Q: What is the target?

A: An HxlR-type helix-turn-helix protein from Actinomycetes. The site is a helical surface flanked by strands and loops, mixing hydrophobic patches with arginines.

Q: The target sequence is MKEPLAADMFAGCAHVTPPIRIGDKWTAKIIRCLEAGPRRFSELRVPLIGVTPKVLTETLRAMERDGLVTRTVHAEIPLRVEYELTALGRTLLEPMAACCAWTAAHLPDLLAARDLYEGAADQ

The starting binder, a nanobody, is DVQLVESGGGLVQPGGSLRLSCAYSGSTYNIEGIDWYRQAPGKERELVAGIYFLYDTGADSTNYADSVKGRFTISRDSAKNTVYLQMNSLKPEDTAVYYCNAFVPREEGPEFYWGQGTQVTVSS

In silico complex, binder last:
Amino acid sequence: MKEPLAADMFAGCAHVTPPIRIGDKWTAKIIRCLEAGPRRFSELRVPLIGVTPKVLTETLRAMERDGLVTRTVHAEIPLRVEYELTALGRTLLEPMAACCAWTAAHLPDLLAARDLYEGAADQ
Amino acid sequence: DVQLVESGGGLVQPGGSLRLSCAYSGSTYNIEGIDWYRQAPGKERELVAGIYFLYDTGADSTNYADSVKGRFTISRDSAKNTVYLQMNSLKPEDTAVYYCNAFVPREEGPEFYWGQGTQVTVSS
């Protein structure tokens, strides 16, 4: 016997538009790239296959605006600019890991169900 | 204040080889990496390979598009301020204008510099 759904079941999250796109292709990957410490723009380019420099720049600026990343300019010769997760940004590592673990464990089942559905829909 | 000049393009038969050069000048010690891109007629520009001047270790890091992995090799001769793209086992689908691109970090944000491009034609 199950309880009826409460009308206010989402009251605790009612006042926030989605704060970030956790499923965004580049934001999530950048968070993972920064787990071990600060990285330069070029270092991020290595694993982010297909990202344009413009898109990466825009994404990093949005993450800065959201307080997920700090950008530090080291006045050296040559100039060194690094990006690092903030304390807030690091709180997303655990949710990201959970999503990745779920995907690794269950993507084949999801794809199989999707295939079955598409086959049935054709009838 | 970084200038890039590509050279080494040309016409080659399938299975052949070419070496492209990207000579960079100006404020060259500020360059953090060099990419090669290509653009075939009617298609979007795509990344081919990159070489990144990371760390004070003297070791460069490299990256390749899947379509060229194992056939193309990117390398740097820092004494000549030149990055090379060695292209082996060329295929007709490698036909494109090849551009090099440099990344320079700045206080206000990264800057990117493009060369004029060099034509590579692989005809069967």

How should I read what follows?

A: Every structure and binding effect here is computed, not measured. Numbering runs sequentially along each chain, with no antibody scheme. Mutations are in the binder, and each candidate is compared with the template, the best design so far.

Q: Do Glu32→Ala, Glu107→Pro and Gly109→Ser do anything to binding?

A: Yes, they are predicted to weaken it greatly. In the template, Glu32 of CDR1 forms a salt bridge with target Arg40 and a hydrogen bond to Ser42, which alanine cannot supply. Proline may also distort CDR3, whose backbone bonds to target Arg71. No reliable pose emerges, so the cause is uncertain.

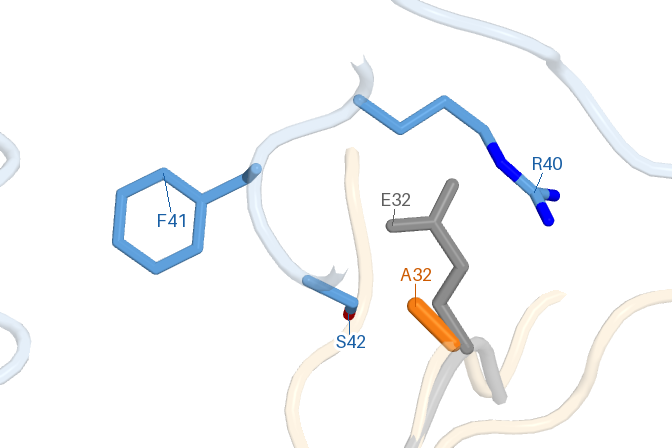
Glu32→Ala overlaid on the template's pose near Arg40, Phe41 and Ser42, with the old side chain gray, the new orange and target residues blue. Only one of the repeated predictions is pictured each time, with dashes for its possible hydrogen bonds; some don't hold up in repeat predictions, and the text doesn't count them.

Q: If we make Tyr29→Asp, Gly58→Asn and Phe112→Asp, do we lose affinity?

A: Yes, predicted affinity falls. Tyr29 rests against target Ile77 and Pro78, and Phe112 against Phe41 and Pro53, while Gly58 has no stable contact. Swapping both rings for charges may cost hydrophobic contact, but the candidate's placement is too uncertain to tell.

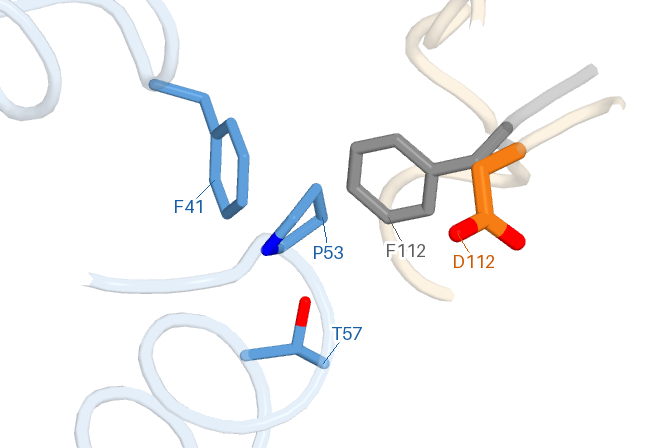
Phe112→Asp with target Phe41, Pro53 and Thr57.

Q: How would you classify binding after Tyr29→Glu, Asp35→Gly and Glu108→Tyr?

A: Sharply decreased in the predictions, with no dependable pose. Glycine removes the Asp35 salt bridge to target Arg45, a plausible cause. However, position 29 also loses its ring, and Glu108, which hydrogen-bonds to target Arg61 through backbone, changes too.

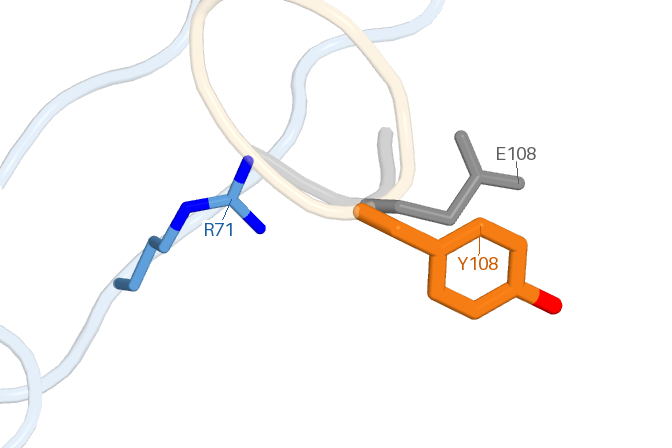
Glu108→Tyr overlaid on the template's pose near target Arg71.

Q: Would Glu32→Phe, Gly33→Lys and Asn101→Glu strengthen the grip?

A: No, the modelled grip is much weaker. Glu32's polar contacts are again forfeited, and lysine may be repelled by the target's nearby arginines. Asn101 only grazes target Pro53. Without a trustworthy pose, these explanations remain guesses.

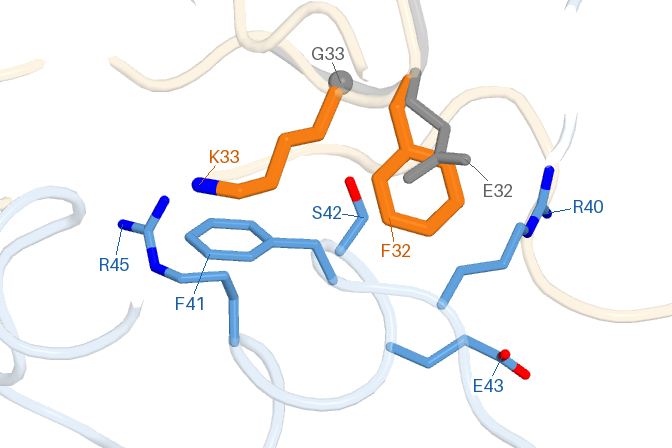
Glu32→Phe and Gly33→Lys overlaid on the template's pose near target Arg40, Phe41, Ser42, Glu43 and Arg45.

Q: Is combining Phe103→Tyr, Pro105→Ala and Glu107→Arg an upgrade?

A: Yes, it is a predicted upgrade and becomes the template. In CDR3, Tyr103 keeps the contact with target Phe41 and adds Pro53. Ala105 loosens contact with target Val81, while Arg107 retains the backbone bond to Arg71. Elsewhere, binder Leu47 gains target Thr52 and Phe112 leaves Phe41. Broader ring packing may help, but no mutation is isolated.

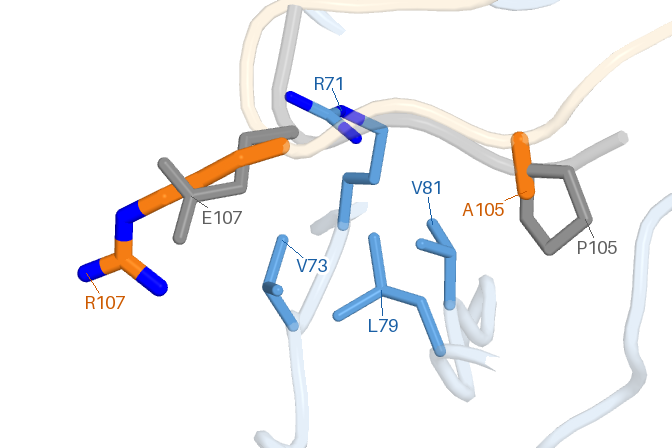
Glu107→Arg and Pro105→Ala with target Arg71, Val73, Leu79 and Val81.

Q: Does Pro110→Met do anything to binding?

A: Yes, it strengthens computed binding and is carried forward. The proline lies against target Thr57, whereas methionine reaches Phe41. Its long, flexible, hydrophobic side chain probably fits that ring well. Binder Phe53 also gains a backbone bond to target Ser42, although Asp56 loses a salt bridge to Arg40.

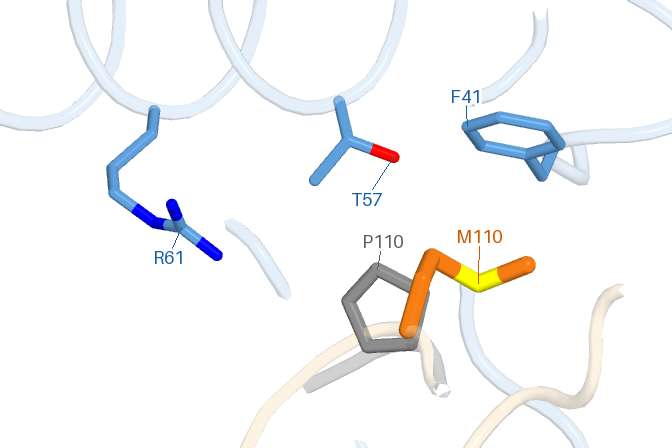
Pro110→Met with target Phe41, Thr57 and Arg61.

Q: If we make Asp35→Gly, Phe53→Lys and Asp56→Glu, do we lose affinity?

A: Yes, expected affinity drops steeply, and the binder finds no convincing position. The bridge to target Arg45 is removed again. In CDR2, lysine might disturb the backbone bond to target Ser42, and Glu56 preserves a negative charge that sits near target Glu43 in the template.

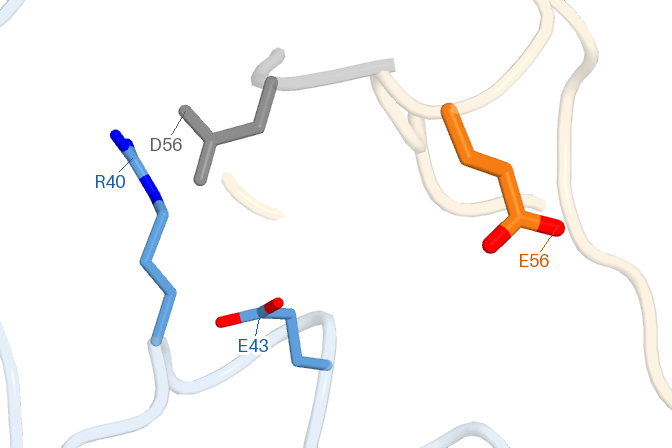
Asp56→Glu overlaid on the template's pose near target Arg40 and Glu43.

Q: Is binding increased, decreased or unchanged by Tyr52→Trp, Tyr55→His and Phe112→Val?

A: Greatly decreased, according to the predictions. Trp52 keeps target Arg45 but loses Val46, His55 keeps Arg40 but loses Pro78, and Val112 lets go of Pro53 and Lys54. The two CDR2 tyrosines may simply fit better than a larger or smaller ring.

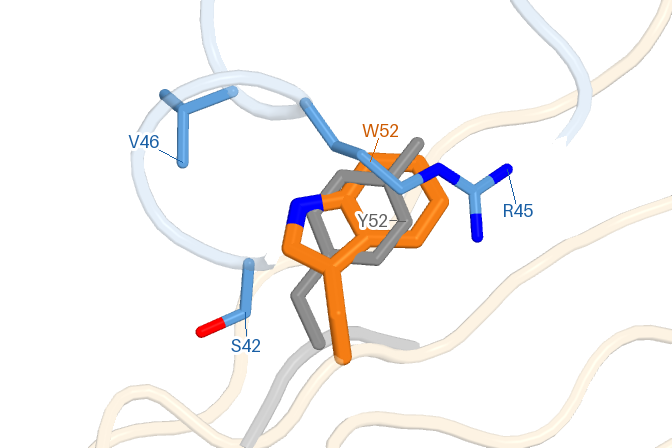
Tyr52→Trp with target Ser42, Arg45 and Val46.

Q: Would Asp35→Gly, Arg107→Asp and Gly109→Pro tighten the grip?

A: No, the predicted grip is far weaker, with no settled pose. Besides removing the bridge to target Arg45, the candidate gives up the arginine that lies on target Val73. Proline could also restrict the CDR3 backbone beside target Arg71.

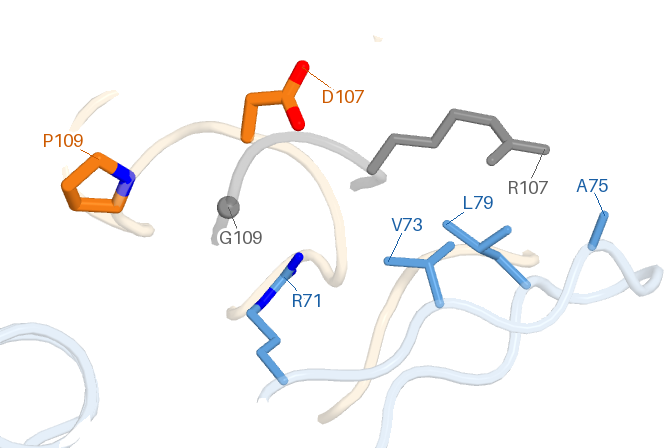
Arg107→Asp and Gly109→Pro overlaid on the template's pose near target Arg71, Val73, Ala75 and Leu79.

Q: Do Tyr52→Leu, Tyr103→Arg and Gly109→Glu improve on the template?

A: No, they are a large predicted downgrade. Both tyrosines touch target Arg45 in the template, with Tyr103 hydrogen-bonding to it, so an arginine at 103 could face repulsion. Gly109 only brushes target Arg71. No credible pose is available to check this.

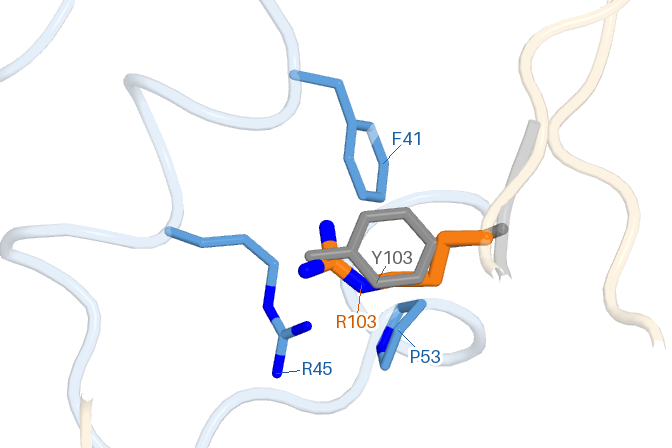
Tyr103→Arg overlaid on the template's pose near target Phe41, Arg45 and Pro53.

Q: Do Asn30→Gly, Arg107→Asp and Phe112→Val affect binding at all?

A: Yes, they weaken modelled binding. Gly30 loses the hydrogen bond to the backbone of target Leu79. Asp107 keeps its backbone bond to Arg71 but no longer covers Val73, and Val112 has no lasting contact. These losses may add up.

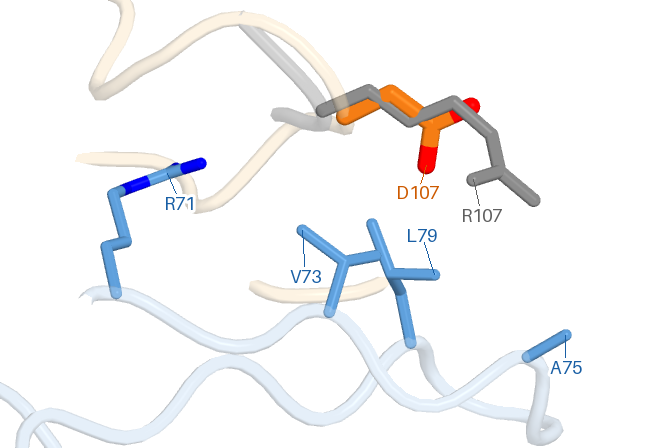
Arg107→Asp with target Arg71, Val73, Ala75 and Leu79.

Q: If we make Tyr103→Pro, Gly109→Glu and Phe112→Thr, do we lose affinity?

A: No, predicted affinity is about the same, and the template stays. Pro103 loses target Arg45 but still lies against Phe41 and Pro53. Glu109 and Thr112 only skim the target. This suggests that nonpolar contact matters more at 103 than the hydrogen bond, and that the ring at 112 is dispensable.

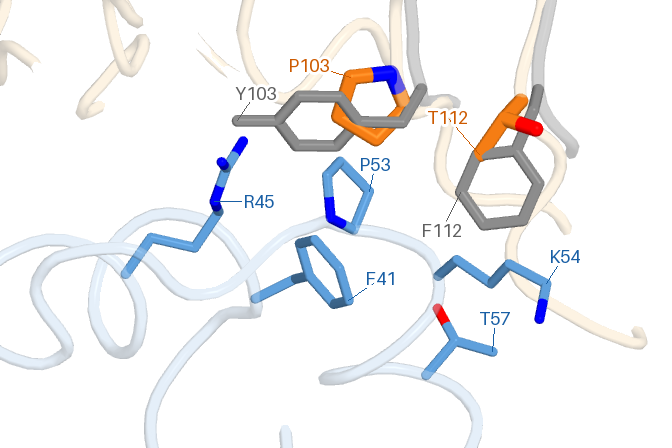
Tyr103→Pro and Phe112→Thr with target Phe41, Arg45, Pro53, Lys54 and Thr57.

Q: How would you classify binding after Gly33→Thr and Phe112→Glu?

A: Increased in the predictions, making this the template. Where glycine has no stable contact, Thr33 nestles against target Phe41, Ser42 and Arg45 and hydrogen-bonds to Arg45. Tyr103 gives up Arg45 and picks up Lys54, while Glu112 loses hold of the target. Threonine filling a gap is the likelier explanation, though it never appears alone.

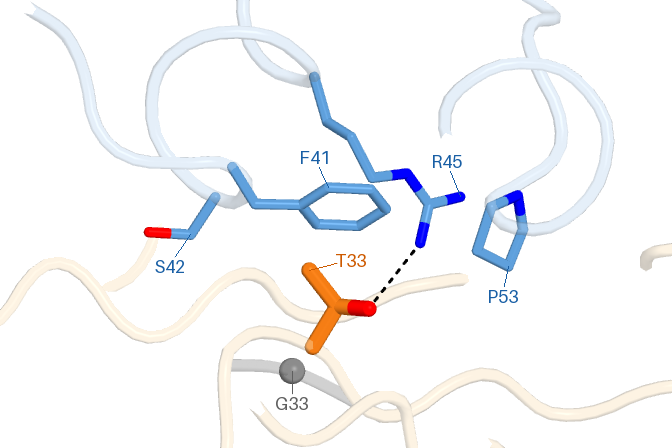
Gly33→Thr with target Phe41, Ser42, Arg45 and Pro53.

Q: Would Tyr103→Asp, Arg106→Met and Gly109→Ala strengthen the grip?

A: No, the computed grip weakens greatly. Asp103 still meets target Phe41 and Pro53 but loses Lys54, and binder Met110 loses Thr57. Met106 keeps a backbone bond to target Arg71, and Ala109 adds one. These modest changes hardly explain the drop, although burying a charge against a hydrophobic patch could.

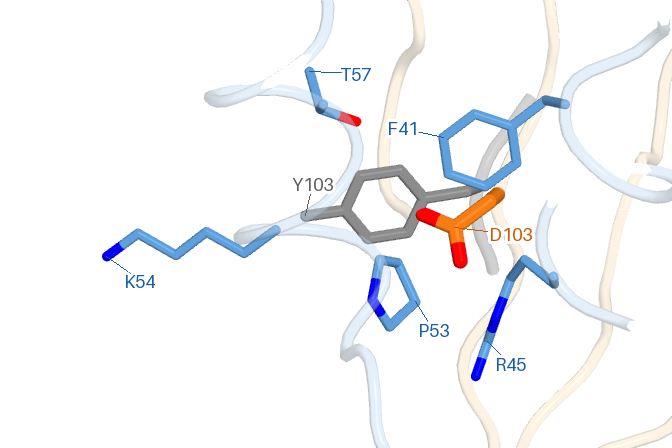
Tyr103→Asp with target Phe41, Arg45, Pro53, Lys54 and Thr57.

Q: Is Tyr29→Phe an upgrade?

A: No, it is a predicted sideways move, so tyrosine stays. Removing the hydroxyl leaves lighter contact with target Pro78, apparently at little cost.

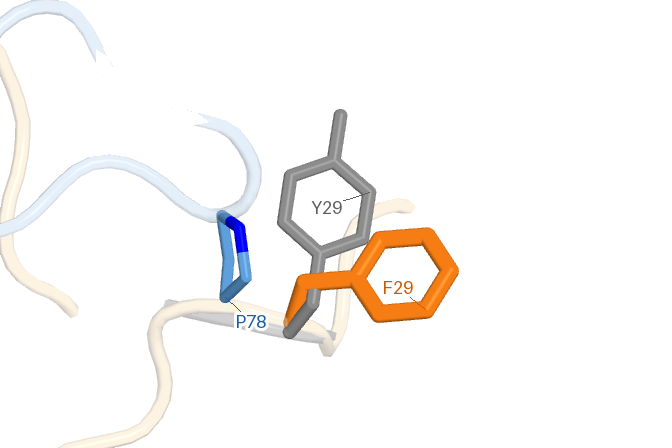
Tyr29→Phe with target Pro78.

Q: Which design comes out best?

A: The one carrying Gly33→Thr, Phe103→Tyr, Pro105→Ala, Glu107→Arg, Pro110→Met and Phe112→Glu. It is predicted to bind far better than the start, with a confidently modelled interface.

Its sequence is DVQLVESGGGLVQPGGSLRLSCAYSGSTYNIETIDWYRQAPGKERELVAGIYFLYDTGADSTNYADSVKGRFTISRDSAKNTVYLQMNSLKPEDTAVYYCNAYVARREGMEEYWGQGTQVTVSS

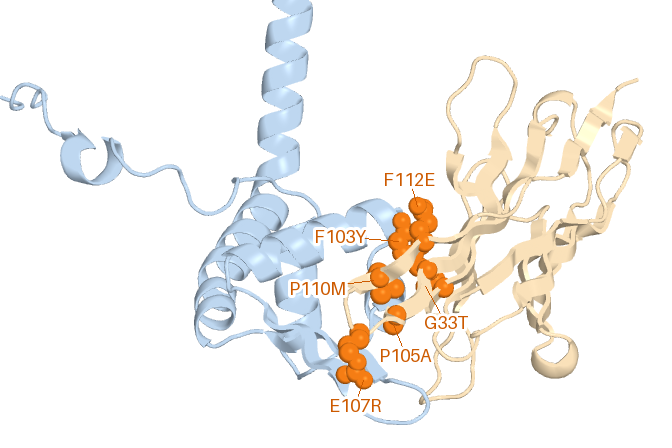
The final complex, with the target pale blue, the binder pale orange and side chains differing from the start as orange spheres.

Q: What does this target want from a binder?

A: The predictions favor acids at binder positions 32 and 35, paired with target Arg40 and Arg45, and a small hydrogen-bonding residue, threonine, between them at 33. Around target Phe41 they favor nonpolar contact from Tyr103 and Met110, the latter being the only gain traced to one mutation. They also favor keeping Tyr52 on target Arg45 and Val46, Asn30 bonded to Leu79, and the CDR3 backbone against Arg71, with Arg107 covering Val73.

Position 112 needs no ring, and 29 accepts either tyrosine or phenylalanine. Avoid removing the two acids, putting a charge at 103, or placing an acid at 29, bearing in mind that each warning comes from candidates with several mutations.